# Exploring a minibinder against a MarR family repressor

The surface this binder covers is a patch of helices bordered by strands and loops, with hydrophobic side chains lying among charged ones. It belongs to the MarR family 2-MHQ and catechol resistance regulon transcriptional repressor of Abyssicoccus albus.

Target sequence: MSEEKSLKSWVILSRAFHAVEKKTAEDIRQYGVSPTEFGVLELLYHKGKQPIQKIAQSILLTSGSMTYVIQKLEKEGYIRKSVCENDKRVTYIKLSTKGLLLIGEAFPKHAKAVNKIFENLTETEQVELQNLLKKVGKS

Starting binder, 65 residues: EPEFEFDEEDSVEDVAAVMRVLAKNNFKIKPYKKLYPAFEKYYKKKGKNPLLKKALKIFKKAAGL

Backbone model:
Amino acid sequence: MSEEKSLKSWVILSRAFHAVEKKTAEDIRQYGVSPTEFGVLELLYHKGKQPIQKIAQSILLTSGSMTYVIQKLEKEGYIRKSVCENDKRVTYIKLSTKGLLLIGEAFPKHAKAVNKIFENLTETEQVELQNLLKKVGKS
Amino acid sequence: EPEFEFDEEDSVEDVAAVMRVLAKNNFKIKPYKKLYPAFEKYYKKKGKNPLLKKALKIFKKAAGL
Repeated sequence: MSEEKSLKSWVILSRAFHAVEKKTAEDIRQYGVSPTEFGVLELLYHKGKQPIQKIAQSILLTSGSMTYVIQKLEKEGYIRKSVCENDKRVTYIKLSTKGLLLIGEAFPKHAKAVNKIFENLTETEQVELQNLLKKVGKS
Repeated sequence: EPEFEFDEEDSVEDVAAVMRVLAKNNFKIKPYKKLYPAFEKYYKKKGKNPLLKKALKIFKKAAGL
């Protein structure tokens, strides 16, 4: 009985996630980068330069996938590497001027696209959704 | 010191564009106010280029500086 409700909740959550993910990926592709690349650029846009290891943790990538994404973003000229003056074993990633221009133009449009995905919810419903999802995702 | 520095090879046009984009879309991103010293340094390094001067003024006003 409670198991049936939990299984239904899982199916609904999974379908909702895939629907949202598809729409956000569609929006992101028009900016000329992959969703994963956009995630890195967005993180750097909000947080400033970061150690590579922190970026991988923040966007939940494996080290192999992270290496590929970083190499591609650097090749396209969107990010730069720098070595920490205080600890030369630490490599930081930061936005280049080109990267900052791309994400600075794209992020406001993406934020509007995300807002539209949730337009069928009232503000109260959206806050309650956030609270419910936090309860499920705790730990 | 700013977290972001512009290189000699960054074009005047691109740096001016970044300033205008950030001024237009200052969407809850406090680190970009901190870029004012980096923009000012670049502006001075490029001989106080008029294109940069216009963009810097717009950025400063939008950032509340």

The structures and binding effects here are computed, so treat them as plausible estimates rather than measurements. Every change is in the binder, and each mutant is built from and compared with the parent, the best design so far.

## E3A+A17V+L22R

What happens when the opening loop loses an acid and the first helix gains valine and arginine?

Prediction: a large loss. In the parent, E3 has no steady partner, A17 touches target L101, and L22 rests against target Y45. The mutant cannot be placed reliably. A charge at hydrophobic position 22 is a plausible cause, but the changes are not separated.

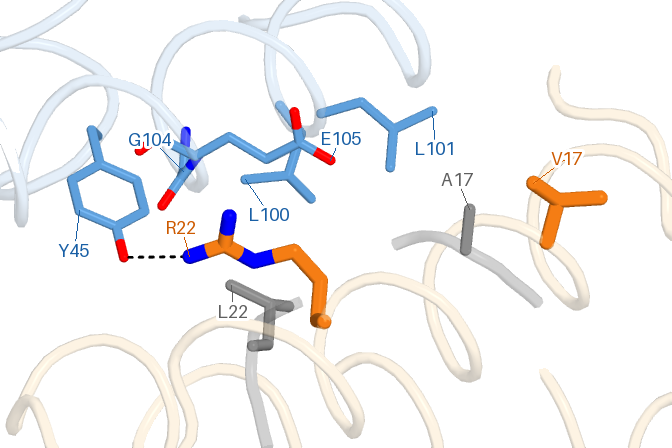
L22R and A17V near target Y45, L100 and L101, with old side chains gray, new ones orange and target residues blue, as in all the close-ups. Each close-up shows one of several predicted models, with close polar atoms joined by dashes; the description keeps to bonds found in a majority of the models.

## L22D

How does aspartate alone fare at this helix position?

Prediction: a loss, with the binding mode uncertain. Leucine offers target Y45 a nonpolar surface, whereas aspartate is short and costly to remove from water. Both mutants with a charge here lose, suggesting a preference for hydrophobic side chains.

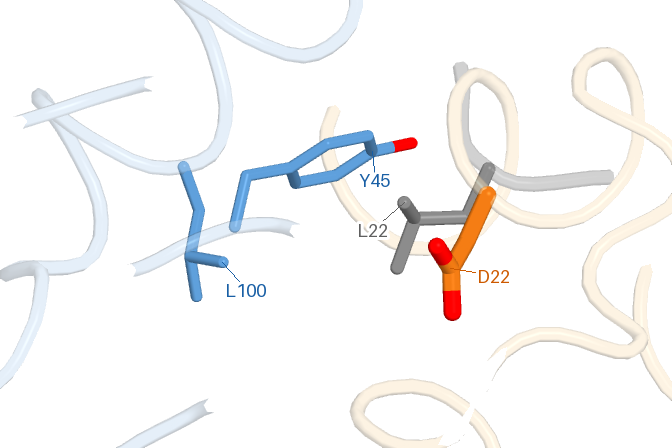
L22D beside target Y45 and L100.

## D10Y

What does a tyrosine do in the loop before the first helix?

Prediction: binding suffers a loss. D10 forms a salt bridge with target R80 and both touches and hydrogen-bonds to target T97. Tyrosine removes the charge and adds bulk, either of which could explain why no dependable placement emerges.

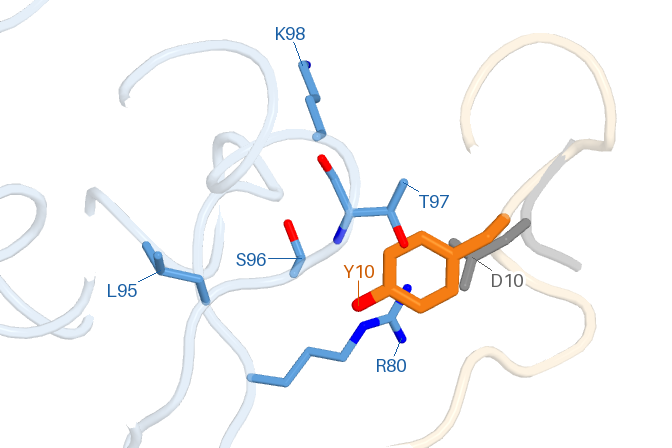
D10Y, laid onto the parent's pose, near target R80, S96 and T97.

## F4Y+V15E

What follows from adding a hydroxyl in the opening loop and an acid in the first helix?

Prediction: the loss is large, and the mutant's position is unresolved. F4 lies against target L95 and L100, while V15 only grazes target T97. Either change could be responsible, through the interface or the binder's own fold.

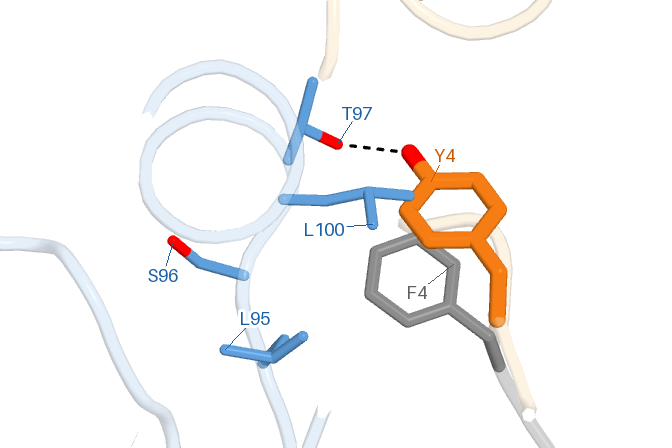
F4Y near target L95, T97 and L100.

## D7A

What is the effect of trimming this loop aspartate to alanine?

Prediction: essentially no change. The salt bridge from D7 to target R80 disappears, and alanine finds no partner. The bridge seems dispensable, perhaps because D10 also pairs with R80. The parent stays.

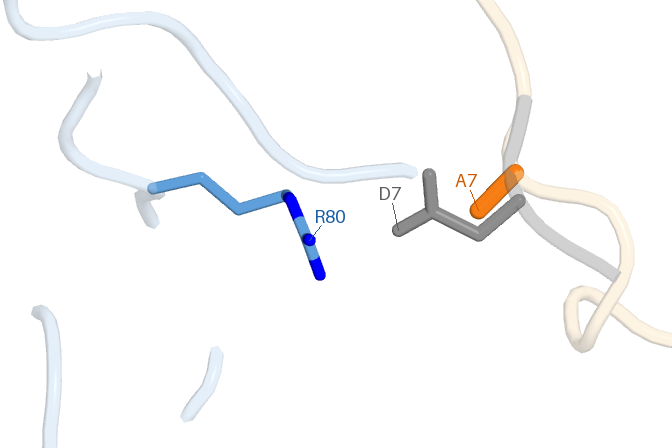
D7A beside target R80.

## E5K

Does reversing a charge in the opening loop matter?

Prediction: neither gain nor loss. E5 merely brushes target K94, and lysine makes no steady contact. Binder N25 and F27 also slip away from target P108 and A111, respectively, at no evident cost. The change is not kept.

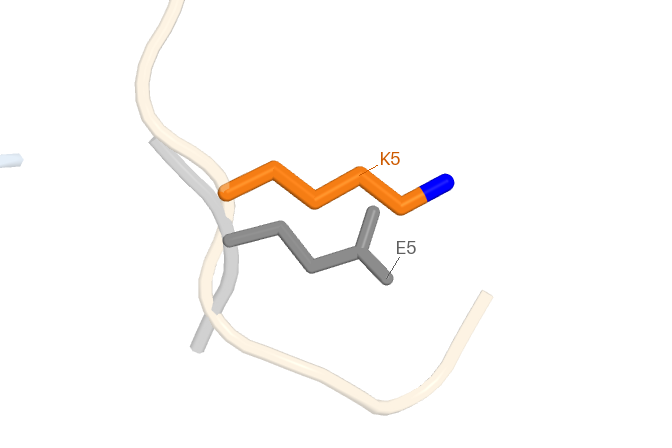
E5K, with no target residue close enough to be drawn.

## F4L+V18Q+N25L

How do two loop leucines and a helix glutamine work together?

Prediction: they bring a large loss and an unreliable placement. In the parent, F4 meets target L95 and L100, V18 meets L100 and L101, and N25 meets P108. Shrinking F4 and making V18 polar could both weaken the cover over these leucines, though no single change can be blamed.

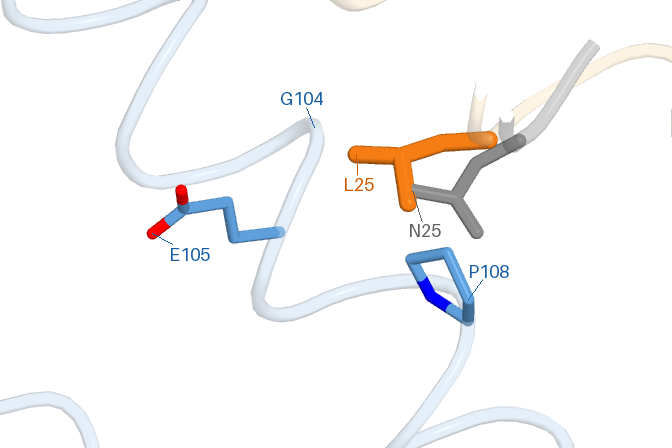
N25L near target G104, E105 and P108.

## E9W

What comes of swapping a loop glutamate for tryptophan?

Prediction: a loss. E9 has no steady target contact, and the mutant has no trustworthy binding mode, so contacts do not explain the result. Even a seemingly idle position may not accept any side chain.

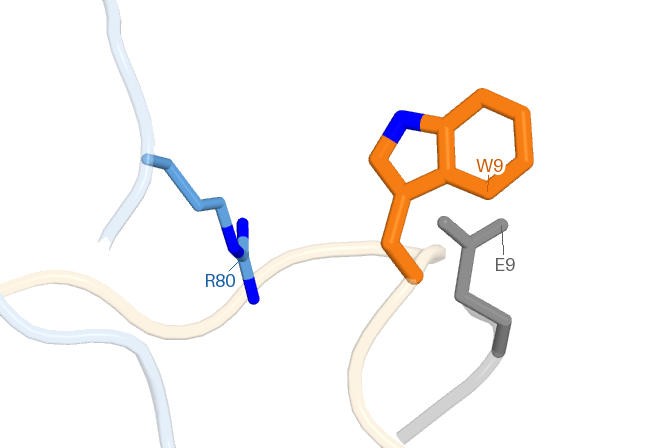
E9W near target R80.

## E5D

And if the acid at position 5 is shortened?

Prediction: binding is about level. The faint contact with target K94 goes, as does the one between binder F27 and target A111. Together with E5K, this suggests that side chain 5 matters little in this parent, which is retained.

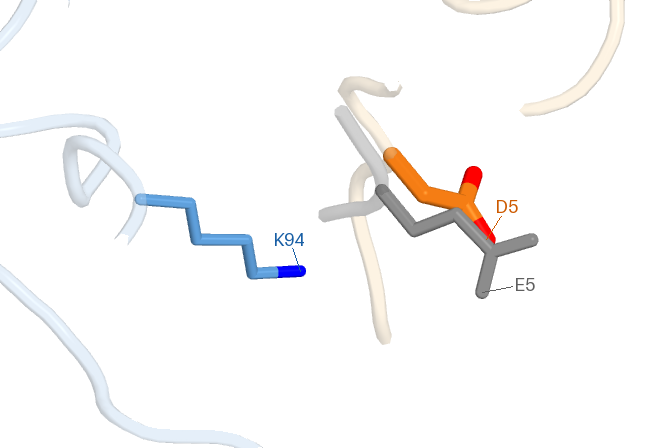
E5D beside target K94.

## D7G+D10E+F27H

What do glycine, glutamate and histidine do at these loop positions?

Prediction: the combination gives a loss and cannot be positioned with confidence. The parent's D7 and D10 pair with target R80, and F27 lies against target F107 and A111. Position 10 stays acidic, but its longer reach, glycine's flexibility or histidine's polarity could each be costly.

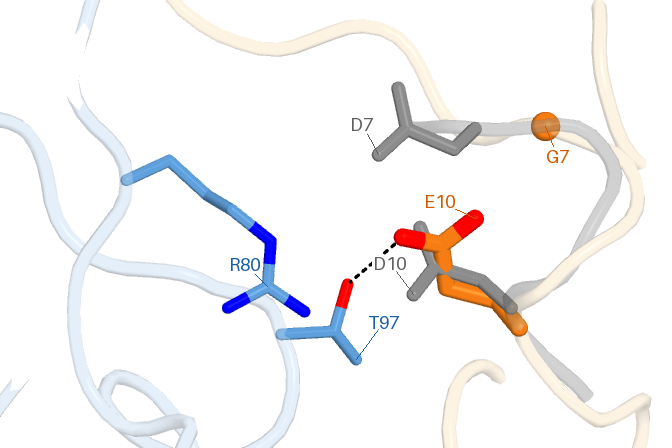
D10E and D7G near target R80 and T97.

## D10F+A17S+N25D

What about a phenylalanine and an aspartate in the loops, with a serine in the first helix?

Prediction: a large loss, leaving the complex uncertain. D10F removes the acid that engages target R80 and T97. A17S puts a hydroxyl where alanine touches target L101, and N25D puts a charge by target P108. Their costs may add up.

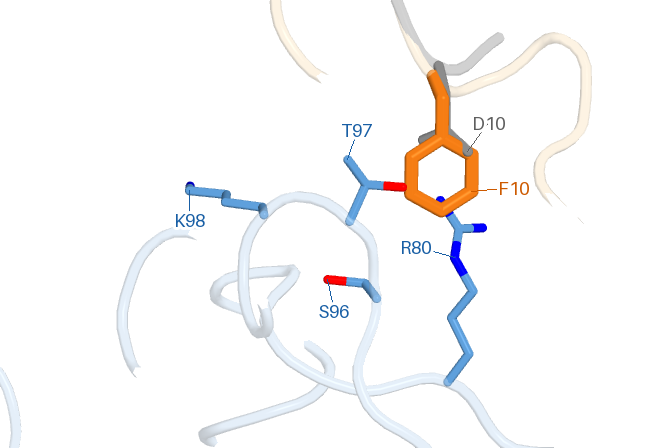
D10F, laid onto the parent's pose, near target R80, S96 and T97.

## D10H

How does histidine alone perform at position 10?

Prediction: this is a loss, with no settled binding mode. Histidine can hydrogen-bond but cannot supply a negative charge for target R80. Every mutant replacing D10 loses, and the single changes to tyrosine and histidine suggest that a compact acid suits this spot.

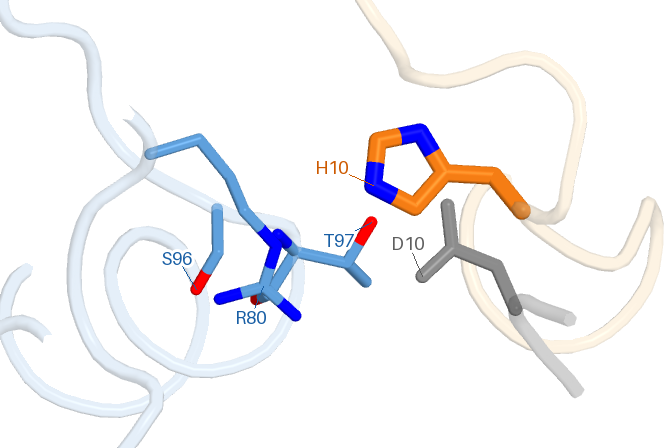
D10H near target R80, S96 and T97.

## V21K+Y32L

What results from a lysine in the first helix and a leucine in the second?

Prediction: no clear difference. K21 keeps valine's contacts with target L101 and E105, leaves G104, and forms a salt bridge with E105. L32 gives up tyrosine's contacts with target Y45 and L100, including a hydrogen bond to the Y45 backbone.

The binder shifts, with its opening loop reaching target G48 and K49 while contacts with L95 and T97 are shed. These trades may cancel, and neither change is kept.

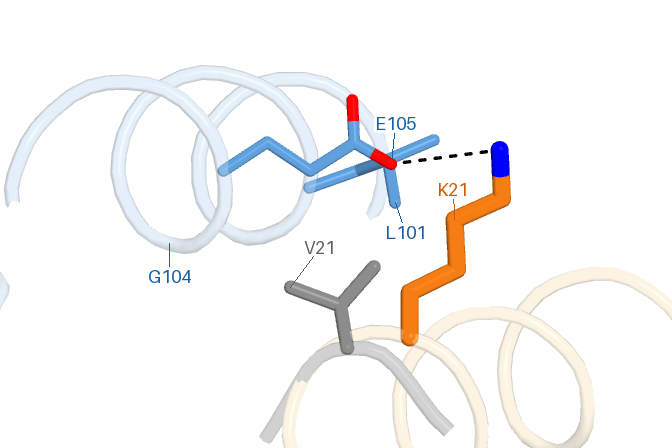
V21K beside target L101, G104 and E105.

## E3Y+P31V

What happens with tyrosine in the opening loop and valine in the second helix?

Prediction: a gain. Where E3 has no steady partner, Y3 lies along target H46, K47 and G48, hydrogen-bonds to the Y45 backbone, and pairs backbone to backbone with K49. A ring with a hydroxyl can offer both surface and a polar bond. V31 rests on target Y45, whereas P31 only skims H46.

Binder E5 and D7 also engage target K94, although some helix contacts fade, including A17 with target L101. Credit belongs to the pair, and this mutant becomes the parent.

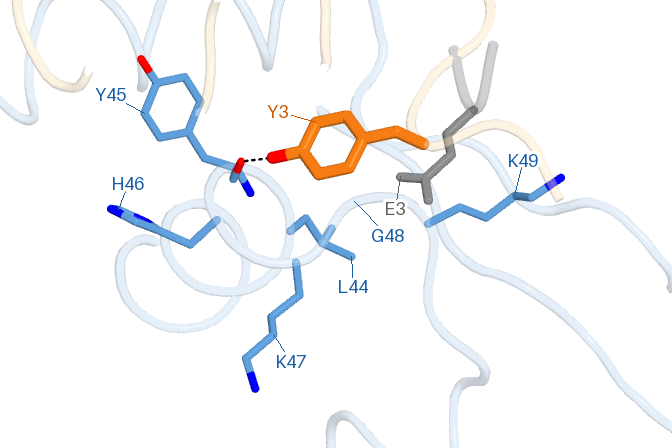
E3Y along target Y45, H46, K47, G48 and K49.

## K28R

Does arginine differ from lysine in the loop between the first two helices?

Prediction: binding is effectively unchanged. R28 keeps lysine's contact with target F107 and adds H46. The extra contact brings no evident benefit, so K28 stays.

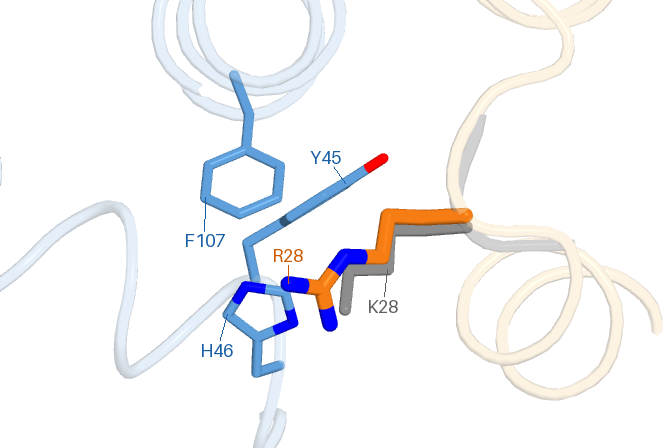
K28R near target Y45, H46 and F107.

## E9D

What does shortening the acid at position 9 do?

Prediction: it yields a gain. E9 has no steady contact, but D9 forms a salt bridge with target R80. The shorter side chain probably holds its charge in a better place, something tryptophan could not offer. This mutant is the new parent.

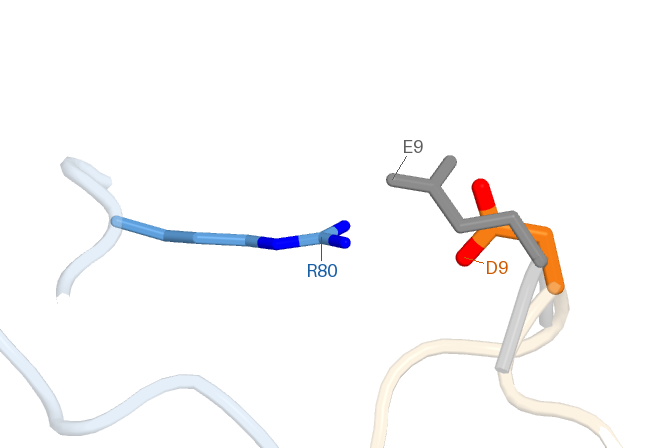
E9D beside target R80.

## F4Y+Y32L+K45R

How does a loop tyrosine combine with leucine and arginine in the second helix?

Prediction: together they produce a gain. Y4 retains phenylalanine's contacts with target L95 and L100, adds K94, and hydrogen-bonds to the L95 backbone. Position 32 hardly reaches target Y45 before or after, and binder position 45 has no steady contact either way. Binder D10 picks up a salt bridge with target R80 while losing its hydrogen bond to T97.

Y4 is the most visible candidate, but it is not tested alone. The earlier F4Y+V15E loss may therefore reflect V15E or the different parent. All three changes carry forward.

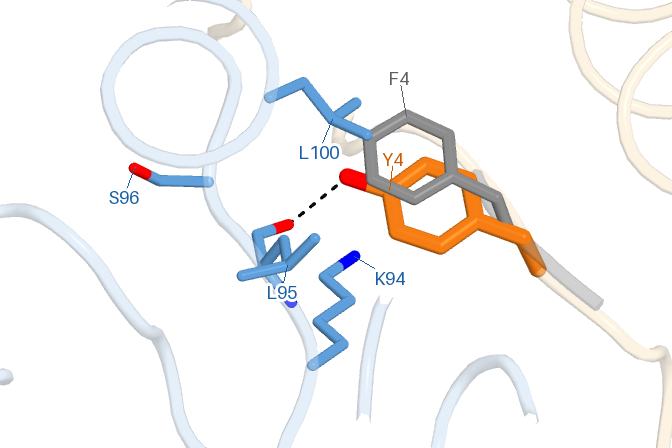
F4Y beside target K94, L95 and L100.

## D14E+K28Y

What about a longer acid in the first helix and a tyrosine in the loop after it?

Prediction: the mutant roughly matches its parent. E14 adds a hydrogen bond to aspartate's contact with target T97. Where K28 touches target H46, Y28 also hydrogen-bonds to it and reaches Y45 and F107. The richer contacts do not explain the flat result, and the parent stands.

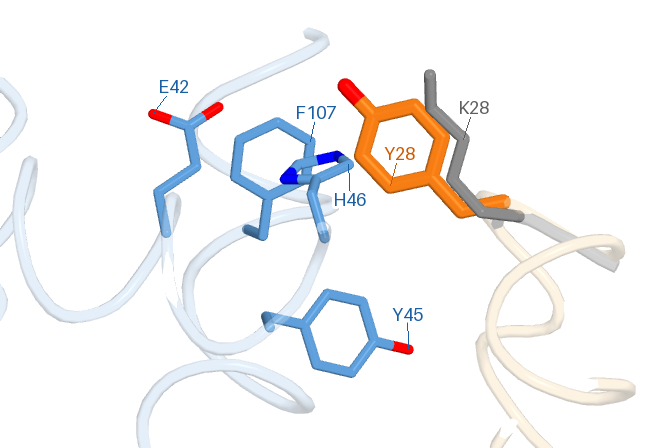
K28Y near target Y45, H46 and F107.

## E1A+D14E+F27Y

How do an N-terminal alanine, a helix glutamate and a loop tyrosine fare?

Prediction: no appreciable change. A1 loses glutamate's contacts with target K49 and Y92, and both E1 and E5 salt bridges to K49 vanish. E14 hydrogen-bonds to target T97, while Y27 meets target F107 and A111 as phenylalanine does. The bridges may be minor or their loss offset. The parent is kept.

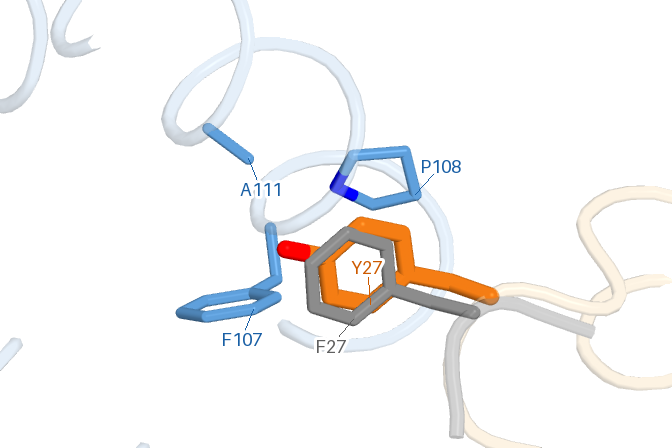
F27Y near target F107, P108 and A111.

## What this target wants from a binder

The best design carries E3Y+F4Y+E9D+P31V+Y32L+K45R. It shows a large predicted gain over the start, with a confidently modelled interface.

Its sequence: EPYYEFDEDDSVEDVAAVMRVLAKNNFKIKVLKKLYPAFEKYYKRKGKNPLLKKALKIFKKAAGL

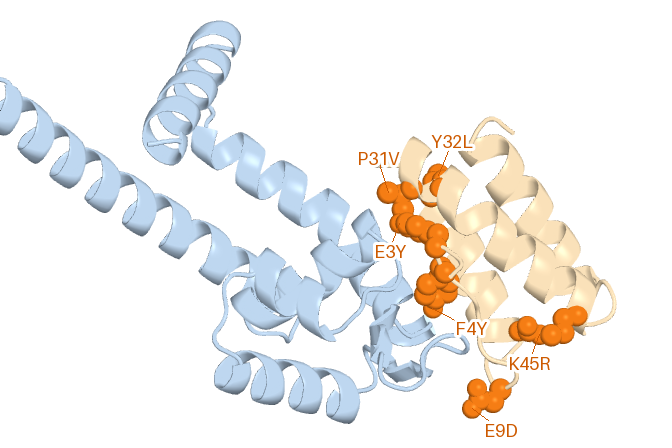
The whole final complex, with the target pale blue, the binder pale orange and side chains that differ from the start as orange spheres.

The predictions favor tyrosines at binder positions 3 and 4, which lie against the target and hydrogen-bond to its backbone around Y45, G48 and L95, although both arrive alongside other changes. They also favor short acids at 9 and 10 facing target R80, where single changes give the clearest evidence.

The rest of the modelled interface is largely nonpolar. Binder V18 and V21 cover the region of target L100 and L101, L22 and V31 meet Y45, and F27 meets F107 and A111. Positions 5, 7 and 28 appear more forgiving in the parents tested.

The predictions argue against rings at 10, tryptophan at 9 and charge at 22, and more tentatively against a polar residue at 18. Added contacts alone, as at 14 and 28, do not ensure a predicted gain.